# Designing a nanobody against ribosomal protein uS10

The target is small ribosomal subunit protein uS10 from Katanobacteria: MAKENNNKKDNNNKLRVKLKSYDVGTIDQSTQRIVDVAIRTGAKISGPVPLPTRVEIFSYQRAANNDKRSFEQFERRTHNRIIDILDPTANTIAELSNLKLPTGVGITIKS

The starting binder is a 113-residue nanobody: EVQLVESGGGVVQPGGSLRLSCVASRIKVYLIDVAWYRQTPGNQRDWLATIEILGGTKYADSVKGRFTVSRDNAKNTVYLQMNSLRPEDTALYYCRDENHGYWGQGTLVTVSS

Co-folded model of the target and the binder:
Amino acid sequence: MAKENNNKKDNNNKLRVKLKSYDVGTIDQSTQRIVDVAIRTGAKISGPVPLPTRVEIFSYQRAANNDKRSFEQFERRTHNRIIDILDPTANTIAELSNLKLPTGVGITIKS
Amino acid sequence: EVQLVESGGGVVQPGGSLRLSCVASRIKVYLIDVAWYRQTPGNQRDWLATIEILGGTKYADSVKGRFTVSRDNAKNTVYLQMNSLRPEDTALYYCRDENHGYWGQGTLVTVSS
């Protein structure tokens, strides 16, 4: 017996916002601003949910160094957050489109 | 489940203008990326323009500067304003819900002298 009457079209009232950034403080600030827009416009929120941080490691050997084992390592961490906005209104979209996010925050929106 | 219906096609002289409409049902147009395509017989559908959820617009080079996509959320409608029409713009025009893959049935535009 189908619990939900198999009504897949109900997903029409959800937007998934994905944020990515190299800076944790920036992404958390941006996440909160998006949550505030949703609440202020009468929408509901599910999340925010942190996704696994992507870590990249870069190594190189210094020029003019006679020790072949001497090198430097750099790492880059990409942080991700997902926010589901439920029952967004036209006003929700308008305010999201006007929202100014800090440099370095990537945003993707999908319904 | 989502339904899109195009209208506004017709016959127009070169240099003329038309505005096509794409009315959505069972979904709000501000929750989807809506794109316009066109097709001539025997060819694939060519992408023309997209209006994104947050209002950003993108255009194919062939129509940039002549076509404008816009959206009226109160009427749940996406428009394609076509200016400076040329005979090569003659085609069947479709709107598409890019998020769910639904197509409209098309509206015919004929540009002839």
């Amino acid at each position: 017996m189908a619990k939900e009457n198999n009504n897949k079209k109900d997903n029409n009232n959800k937007l998934r916002v994905k944020l990515k950034s190299y800076d944790v403080g920036t992404i958390d600030q941006s996440t909160q601003r998006i949550v505030d827009v949703a609440i202020r416009t009468g929408a509901k929120i599910s999340g925010p949910v942190p996704l696994p941080t992507r870590v990249e490691i870069f190594s190189y050997q210094r020029a003019a160094n006679n020790d072949k084992r001497s090198f430097e390592q750099f790492e880059r961490r990409t942080h991700n957050r997902i926010i589901d906005i439920l029952d967004p209104t036209a006003n929700t979209i308008a305010e999201l489109s006007n929202l100014k996010l800090p440099t370095g925050v990537g945003i993707t929106i999908k319904s | 489940e989502v339904q899109l219906v195009e209208s506004g096609g017709g016959v127009v002289q070169p240099g003329g203008s038309l505005r096509l409409s794409c009315v959505a049902s069972r979904i709000k147009v501000y929750l989807i990326d809506v794109a316009w395509y066109r097709q001539t017989p025997g060819n694939q559908r060519d992408w023309l323009a997209t209006i994104e959820i947050l209002g950003g617009t993108k255009y194919a080079d062939s129509v940039k500067g002549r076509f404008t996509v816009s959206r009226d959320n109160a009427k749940n409608t996406v428009y394609l304003q076509m200016n400076s029409l040329r005979p090569e713009d003659t085609a069947l025009y479709y709107c598409r819900d890019e998020n769910h893959g639904y197509w409209g049935q098309g509206t015919l535009v004929t540009v002839s002298s």

The site on the target spans helical residues Ala90, Ile93, Leu96 and Ser97, strand residues Lys14, Leu15, Ile107, Ile109 and Lys110, and loop residues Asn12, Asn13, Pro88, Thr89 and Ser111. CDR1, CDR2 and CDR3 are the binder's recognition loops, and numbering is sequential along each chain.

Nothing here is measured: every structure and outcome is a computed prediction. Each trial edits the current lead, initially the starting binder, and is compared with it.

## CDR1 and CDR2 around the hydrophobic patch

Problem 1. The binder's Tyr30, in CDR1, rests against the target's Thr89, Ala90 and Ile93. Gain, loss or no change from Y30L?

Solution. A predicted loss. The variant has no reliable placement on the target. Leucine is hydrophobic, but probably cannot replace tyrosine's broad ring and hydroxyl.

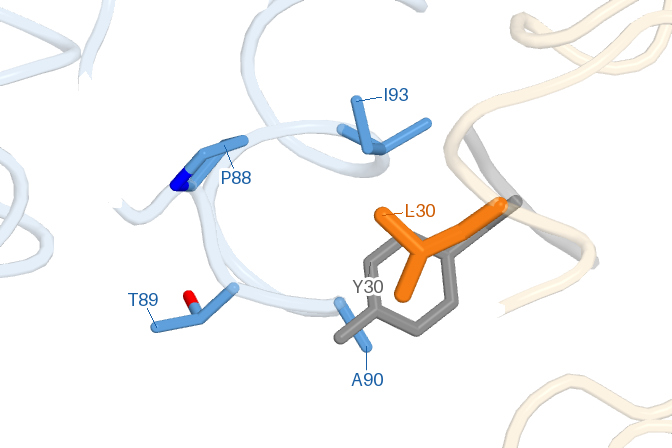
Y30L near target Pro88, Thr89, Ala90 and Ile93, with the old side chain gray, the new one orange and target residues blue. Dashes in these pictures mark polar contacts in a single prediction; the text follows the consensus of the predictions, so the two can differ.

Problem 2. The backbone of binder Arg26 (CDR1) hydrogen-bonds to target Asn12, while Leu54 (CDR2) lies against target Leu96, Ser97 and Ile109. How do R26M and L54I affect recognition?

Solution. Recognition is predicted to suffer, and the binding position becomes uncertain. Methionine removes a charge, and isoleucine branches closer to the backbone than leucine. Either could be responsible.

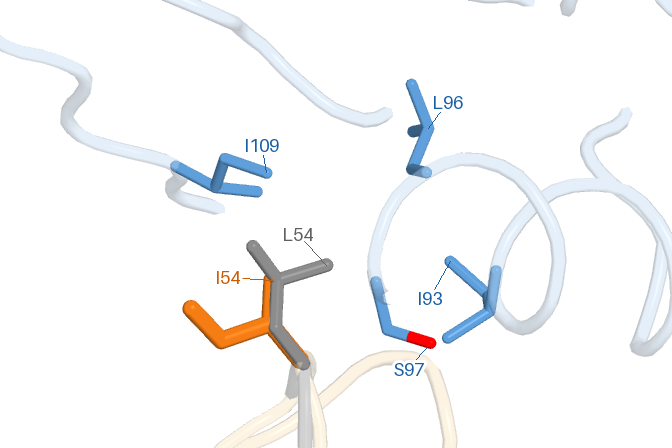
L54I beside target Ile93, Leu96, Ser97 and Ile109.

Problem 3. In CDR1, Ile27 grazes target Asn12, and Tyr30 covers target Thr89, Ala90 and Ile93. Any binding penalty from I27T with Y30S?

Solution. Yes, a predicted penalty, with no dependable pose. Losing the ring is a plausible cause, as with Y30L, though I27T may contribute.

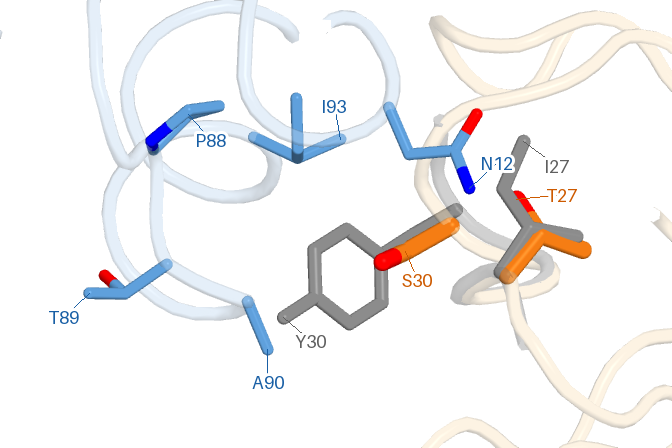
Y30S and I27T with target Asn12, Thr89, Ala90 and Ile93.

Problem 4. Next to Tyr30 and its patch, binder Leu31 contacts target Leu15 and Pro88 and makes a backbone hydrogen bond to target Ser111. Would Y30H with L31A hurt the binder's grip?

Solution. Yes, binding is expected to weaken, and the modelled complex is unreliable. Histidine offers a smaller, more polar ring and alanine only a methyl group, so both may cover less hydrophobic surface.

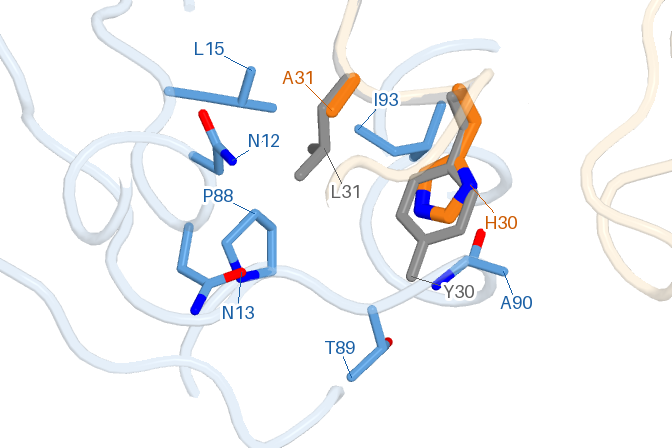
L31A and Y30H with target Leu15, Pro88, Thr89, Ala90 and Ile93.

Problem 5. Binder Ile32 (CDR1) just brushes target Ser111, and Leu54 meets target Leu96, Ser97 and Ile109. Gain, loss or no change from I32V with L54S?

Solution. A predicted loss, without a trustworthy pose. Small, polar serine seems the likelier culprit, since it replaces a well-packed leucine, but the edits are not tested separately.

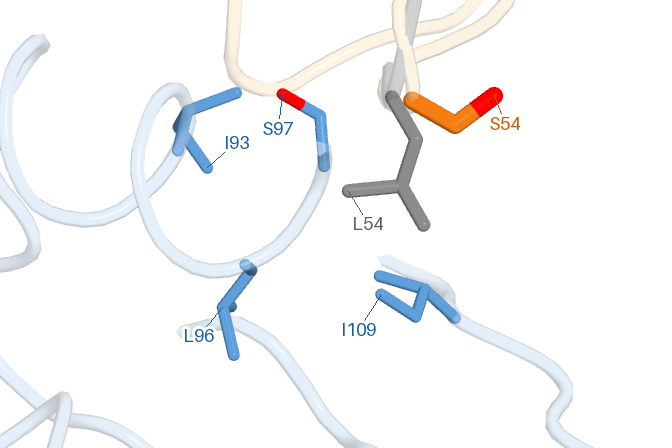
L54S beside target Ile93, Leu96, Ser97 and Ile109.

Problem 6. The binder's Leu54 still sits against target Leu96, Ser97 and Ile109. What does L54F do to recognition?

Solution. Recognition suffers in the prediction, and the binder finds no convincing position. Phenylalanine is hydrophobic but larger and flatter, which suggests that shape matters here too.

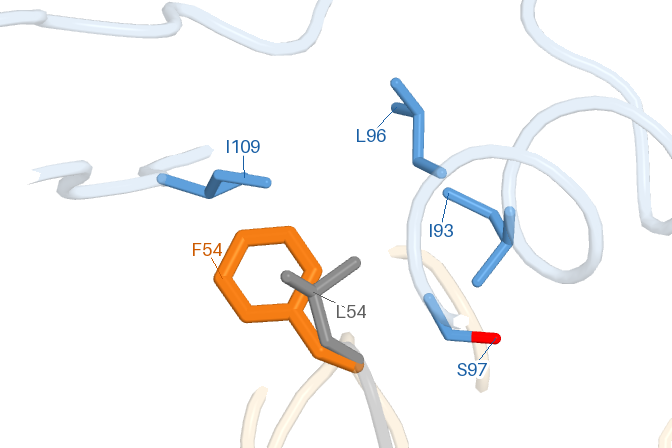
L54F beside target Ile93, Leu96, Ser97 and Ile109.

Problem 7. Binder Ile27 lightly touches target Asn12, while Leu31 lies on target Leu15 and Pro88, its backbone bonded to Ser111. Any binding penalty from I27Q with L31N?

Solution. Yes, a penalty is predicted, and the pose is doubtful. Asparagine's amide would face nonpolar neighbours, a plausible cost, although this pair cannot assign the blame.

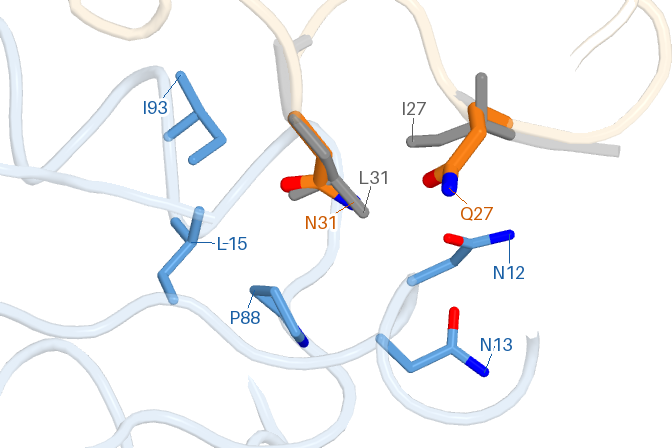
L31N and I27Q with target Asn12, Asn13, Leu15 and Pro88.

Problem 8. Binder Arg26 hydrogen-bonds to target Asn12 through its backbone. Would R26Y hurt the grip?

Solution. Yes, it is predicted to weaken binding, and no clear pose emerges. Tyrosine could make the same backbone bond, so the contacts do not explain this result.

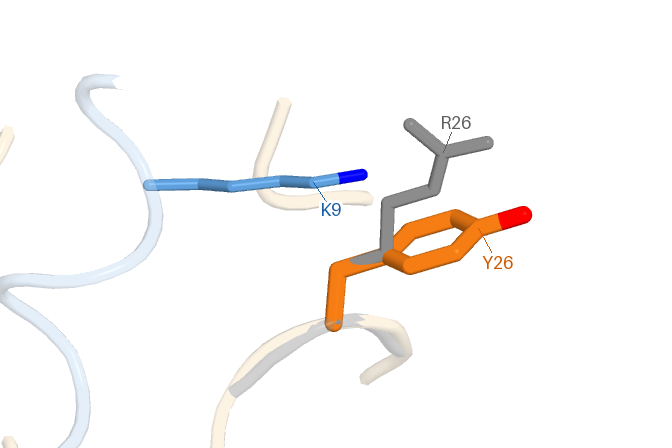
R26Y near target Lys9.

Problem 9. Binder Ile53, in CDR2, nestles against target Leu15 and Ile109. Gain, loss or no change from I53D?

Solution. A predicted loss, with the placement uncertain. Aspartate probably pays to shed water beside two hydrocarbon side chains that cannot satisfy its charge. The starting binder remains the current lead.

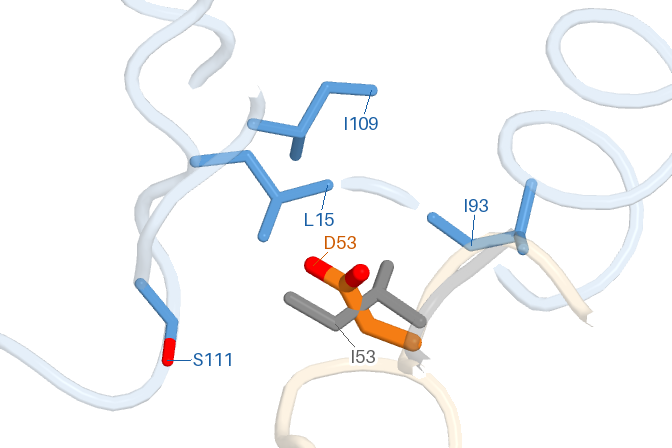
I53D among target Leu15, Ile93, Ile109 and Ser111.

## CDR1 and the asparagine loop

Problem 10. Binder Ile27 and Ile32 make only glancing contact with target Asn12 and Ser111, respectively. How do I27Q and I32F affect recognition?

Solution. Recognition is predicted to improve, and this variant becomes the current lead. Gln27 hydrogen-bonds to the backbone of target Asn12, while Phe32 still only skims Ser111. Binder Asn99, in CDR3, also gains a hydrogen bond to Ser111. An amide plausibly suits this polar loop, though neither edit can take sole credit. The result also points toward L31N as the trouble in trial 7.

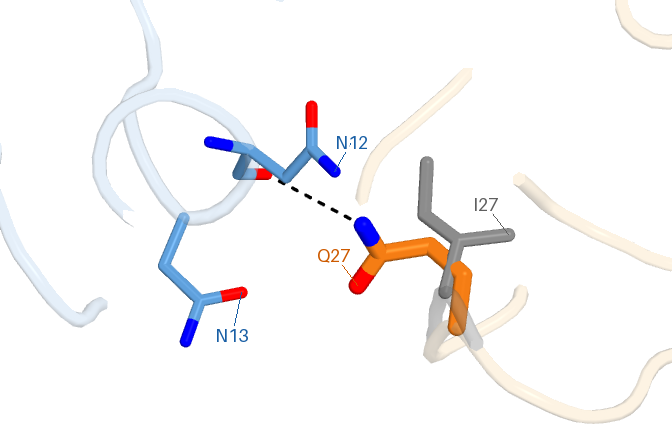
I27Q beside target Asn12 and Asn13.

Problem 11. Binder Leu31 now contacts target Asn13, Leu15 and Pro88 and keeps its backbone bond to Ser111. Any binding penalty from L31M?

Solution. None; it is a predicted bonus, and the edit joins the current lead. Met31 keeps those contacts and adds target Lys14, probably because its longer, flexible side chain reaches farther while staying nonpolar. Binder Gln27 now hydrogen-bonds to target Asn13 and Tyr30 to the backbone of target Pro88, while Asn99 loses its bond to Ser111.

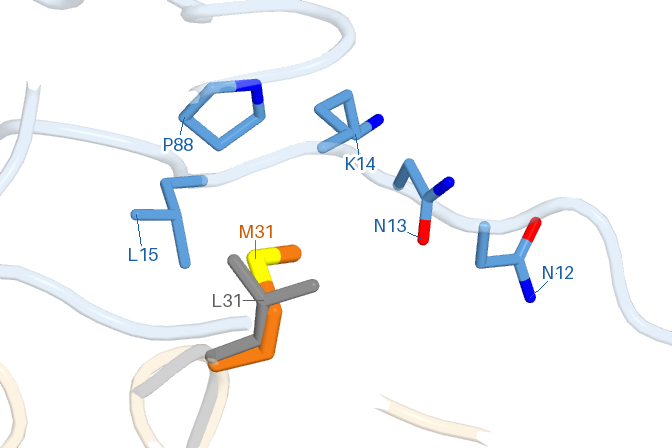
L31M with target Asn13, Lys14, Leu15 and Pro88.

## CDR2 and CDR3 along the target's C-terminal stretch

Problem 12. Binder Gln27 hydrogen-bonds to target Asn13, and Asn99 sits at the fringe of target Lys110 and Ser111. Would Q27S with N99E hurt the grip?

Solution. Yes, weaker binding is predicted, so the current lead stands. Ser27 makes no lasting target contact, and Glu99 leans on Ser111 without a hydrogen bond. Serine is probably too short to reach the loop, and glutamate does not appear to compensate.

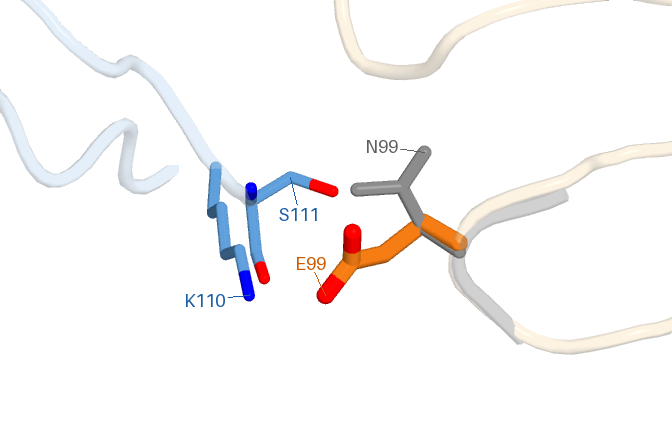
N99E beside target Lys110 and Ser111.

Problem 13. In the current lead, Leu54 presses on target Leu96 and Ile109. Gain, loss or no change from L54T?

Solution. A large predicted loss, with no credible pose. Threonine is shorter and partly polar, so it probably covers these residues poorly. Along with L54F, this suggests a need for leucine's particular shape.

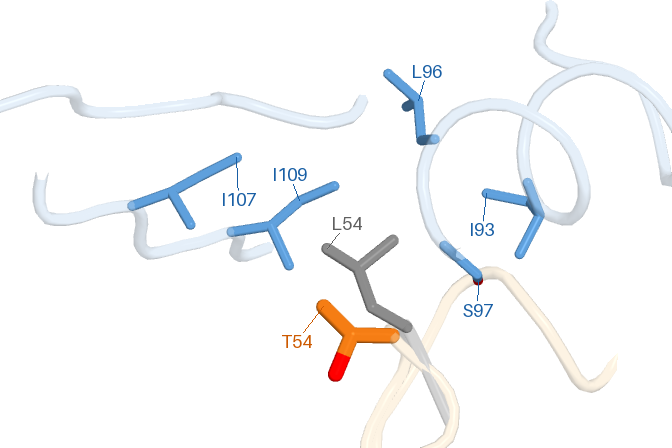
L54T among target Ile93, Leu96, Ser97, Ile107 and Ile109.

Problem 14. Binder Gly56 (CDR2) has no consistent target contact, and Asn99 only grazes target Lys110 and Ser111. How do G56N and N99D affect recognition?

Solution. Predicted recognition improves, and both edits enter the current lead. Asn56 makes no stable contact either, but Asp99 settles against target Lys110 and hydrogen-bonds to both the backbone and side chain of Ser111. Binder Gln27 also regains its bond to the backbone of target Asn12. A short acidic side chain plausibly suits the positive lysine and the serine's hydrogen-bond donors better than the longer glutamate, though an indirect effect of G56N cannot be excluded.

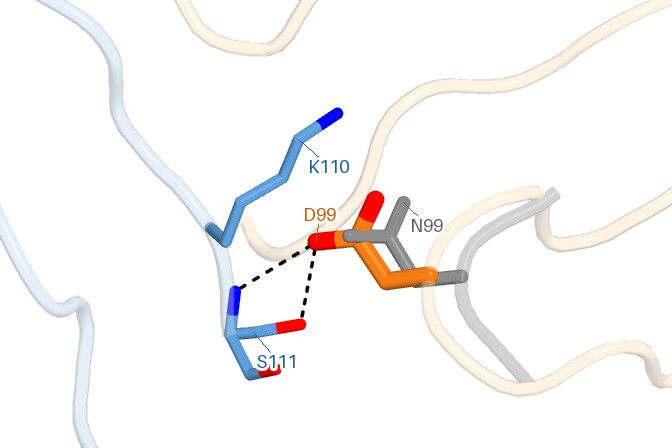
N99D beside target Lys110 and Ser111.

Problem 15. Binder Ile53 contacts target Leu15, Ile109 and Lys110, while Asp99 touches Lys110 and hydrogen-bonds to Ser111. Any binding penalty from I53K with D99P?

Solution. Yes, a large predicted penalty, and the binder's position is unresolved. Lysine would bring positive charge to a hydrophobic spot beside another lysine, while proline's side chain cannot hydrogen-bond. Both may contribute.

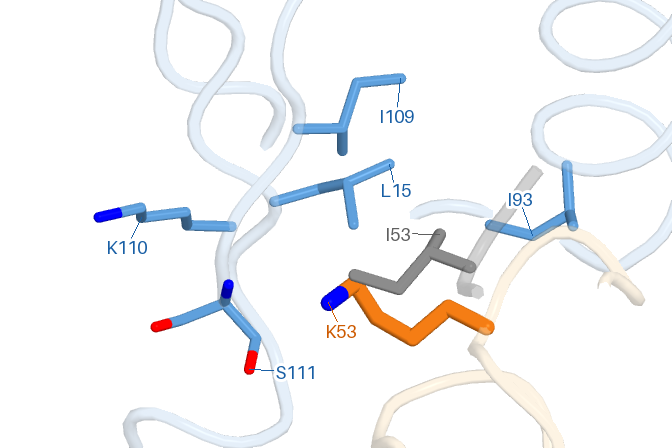
I53K among target Leu15, Ile93, Ile109, Lys110 and Ser111.

Problem 16. Binder Phe32 skims target Ser111, and Asp99 engages target Lys110 and Ser111. Would F32N with D99W hurt the grip?

Solution. Yes, binding is predicted to weaken greatly, with no reliable pose. Bulky tryptophan probably cannot reproduce aspartate's polar contacts, and losing the ring at 32 might also unsettle CDR1.

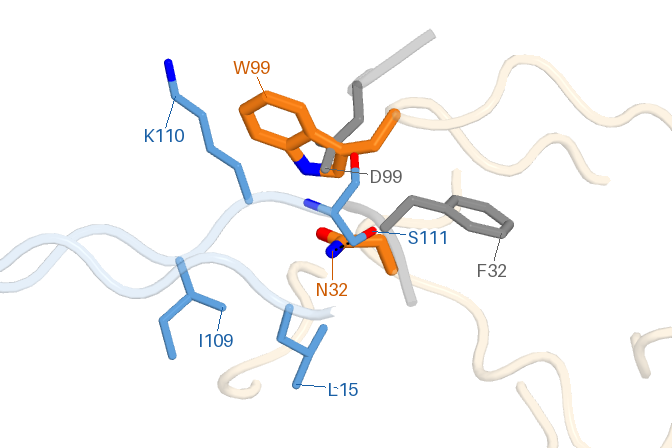
D99W and F32N with target Leu15, Ile109, Lys110 and Ser111.

## What the site wants from a binder

The best design comes from trial 14 and carries I27Q, L31M, I32F, G56N and N99D: EVQLVESGGGVVQPGGSLRLSCVASRQKVYMFDVAWYRQTPGNQRDWLATIEILGNTKYADSVKGRFTVSRDNAKNTVYLQMNSLRPEDTALYYCRDEDHGYWGQGTLVTVSS

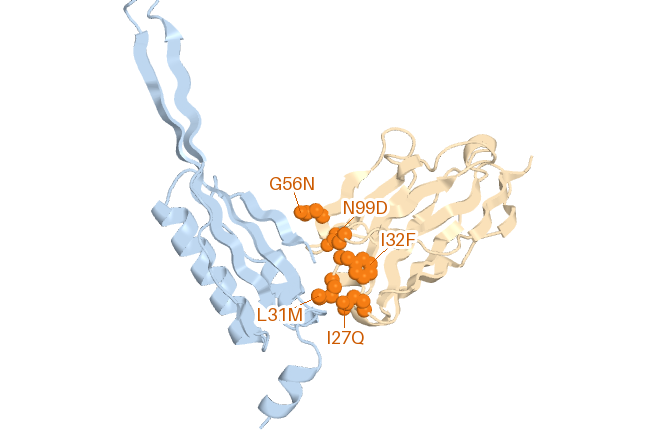
The whole final complex, with the target pale blue, the binder pale orange and side chains that differ from the start as orange spheres.

It is predicted to be far better than the starting binder, although confidence in its modelled interface is only moderate.

The predictions favor a hydrophobic centre with closely matched shapes. That means the binder's Tyr30 over target Thr89, Ala90 and Ile93, with a hydrogen bond to the Ala90 backbone, and flexible Met31 across target Asn13, Lys14, Leu15 and Pro88. In CDR2, it means Ile53 against target Leu15, Ile109 and Lys110, and Leu54 against target Leu96, Ser97 and Ile109.

At the edges they favor polar side chains of suitable length: binder Gln27 for target Asn12 and Asn13, and Asp99 for target Lys110 and Ser111. The backbone of binder Met31 also bonds to Ser111, and binder His100 rests against it. Phe32 and Asn56 arrive in paired edits, so their own value is unknown.

The predictions argue against charge at binder position 53, replacing Tyr30 or Leu54, and tyrosine in place of Arg26. On the less direct evidence of paired edits, they also discourage small or polar residues at 31, short ones at 27, and proline or tryptophan at 99.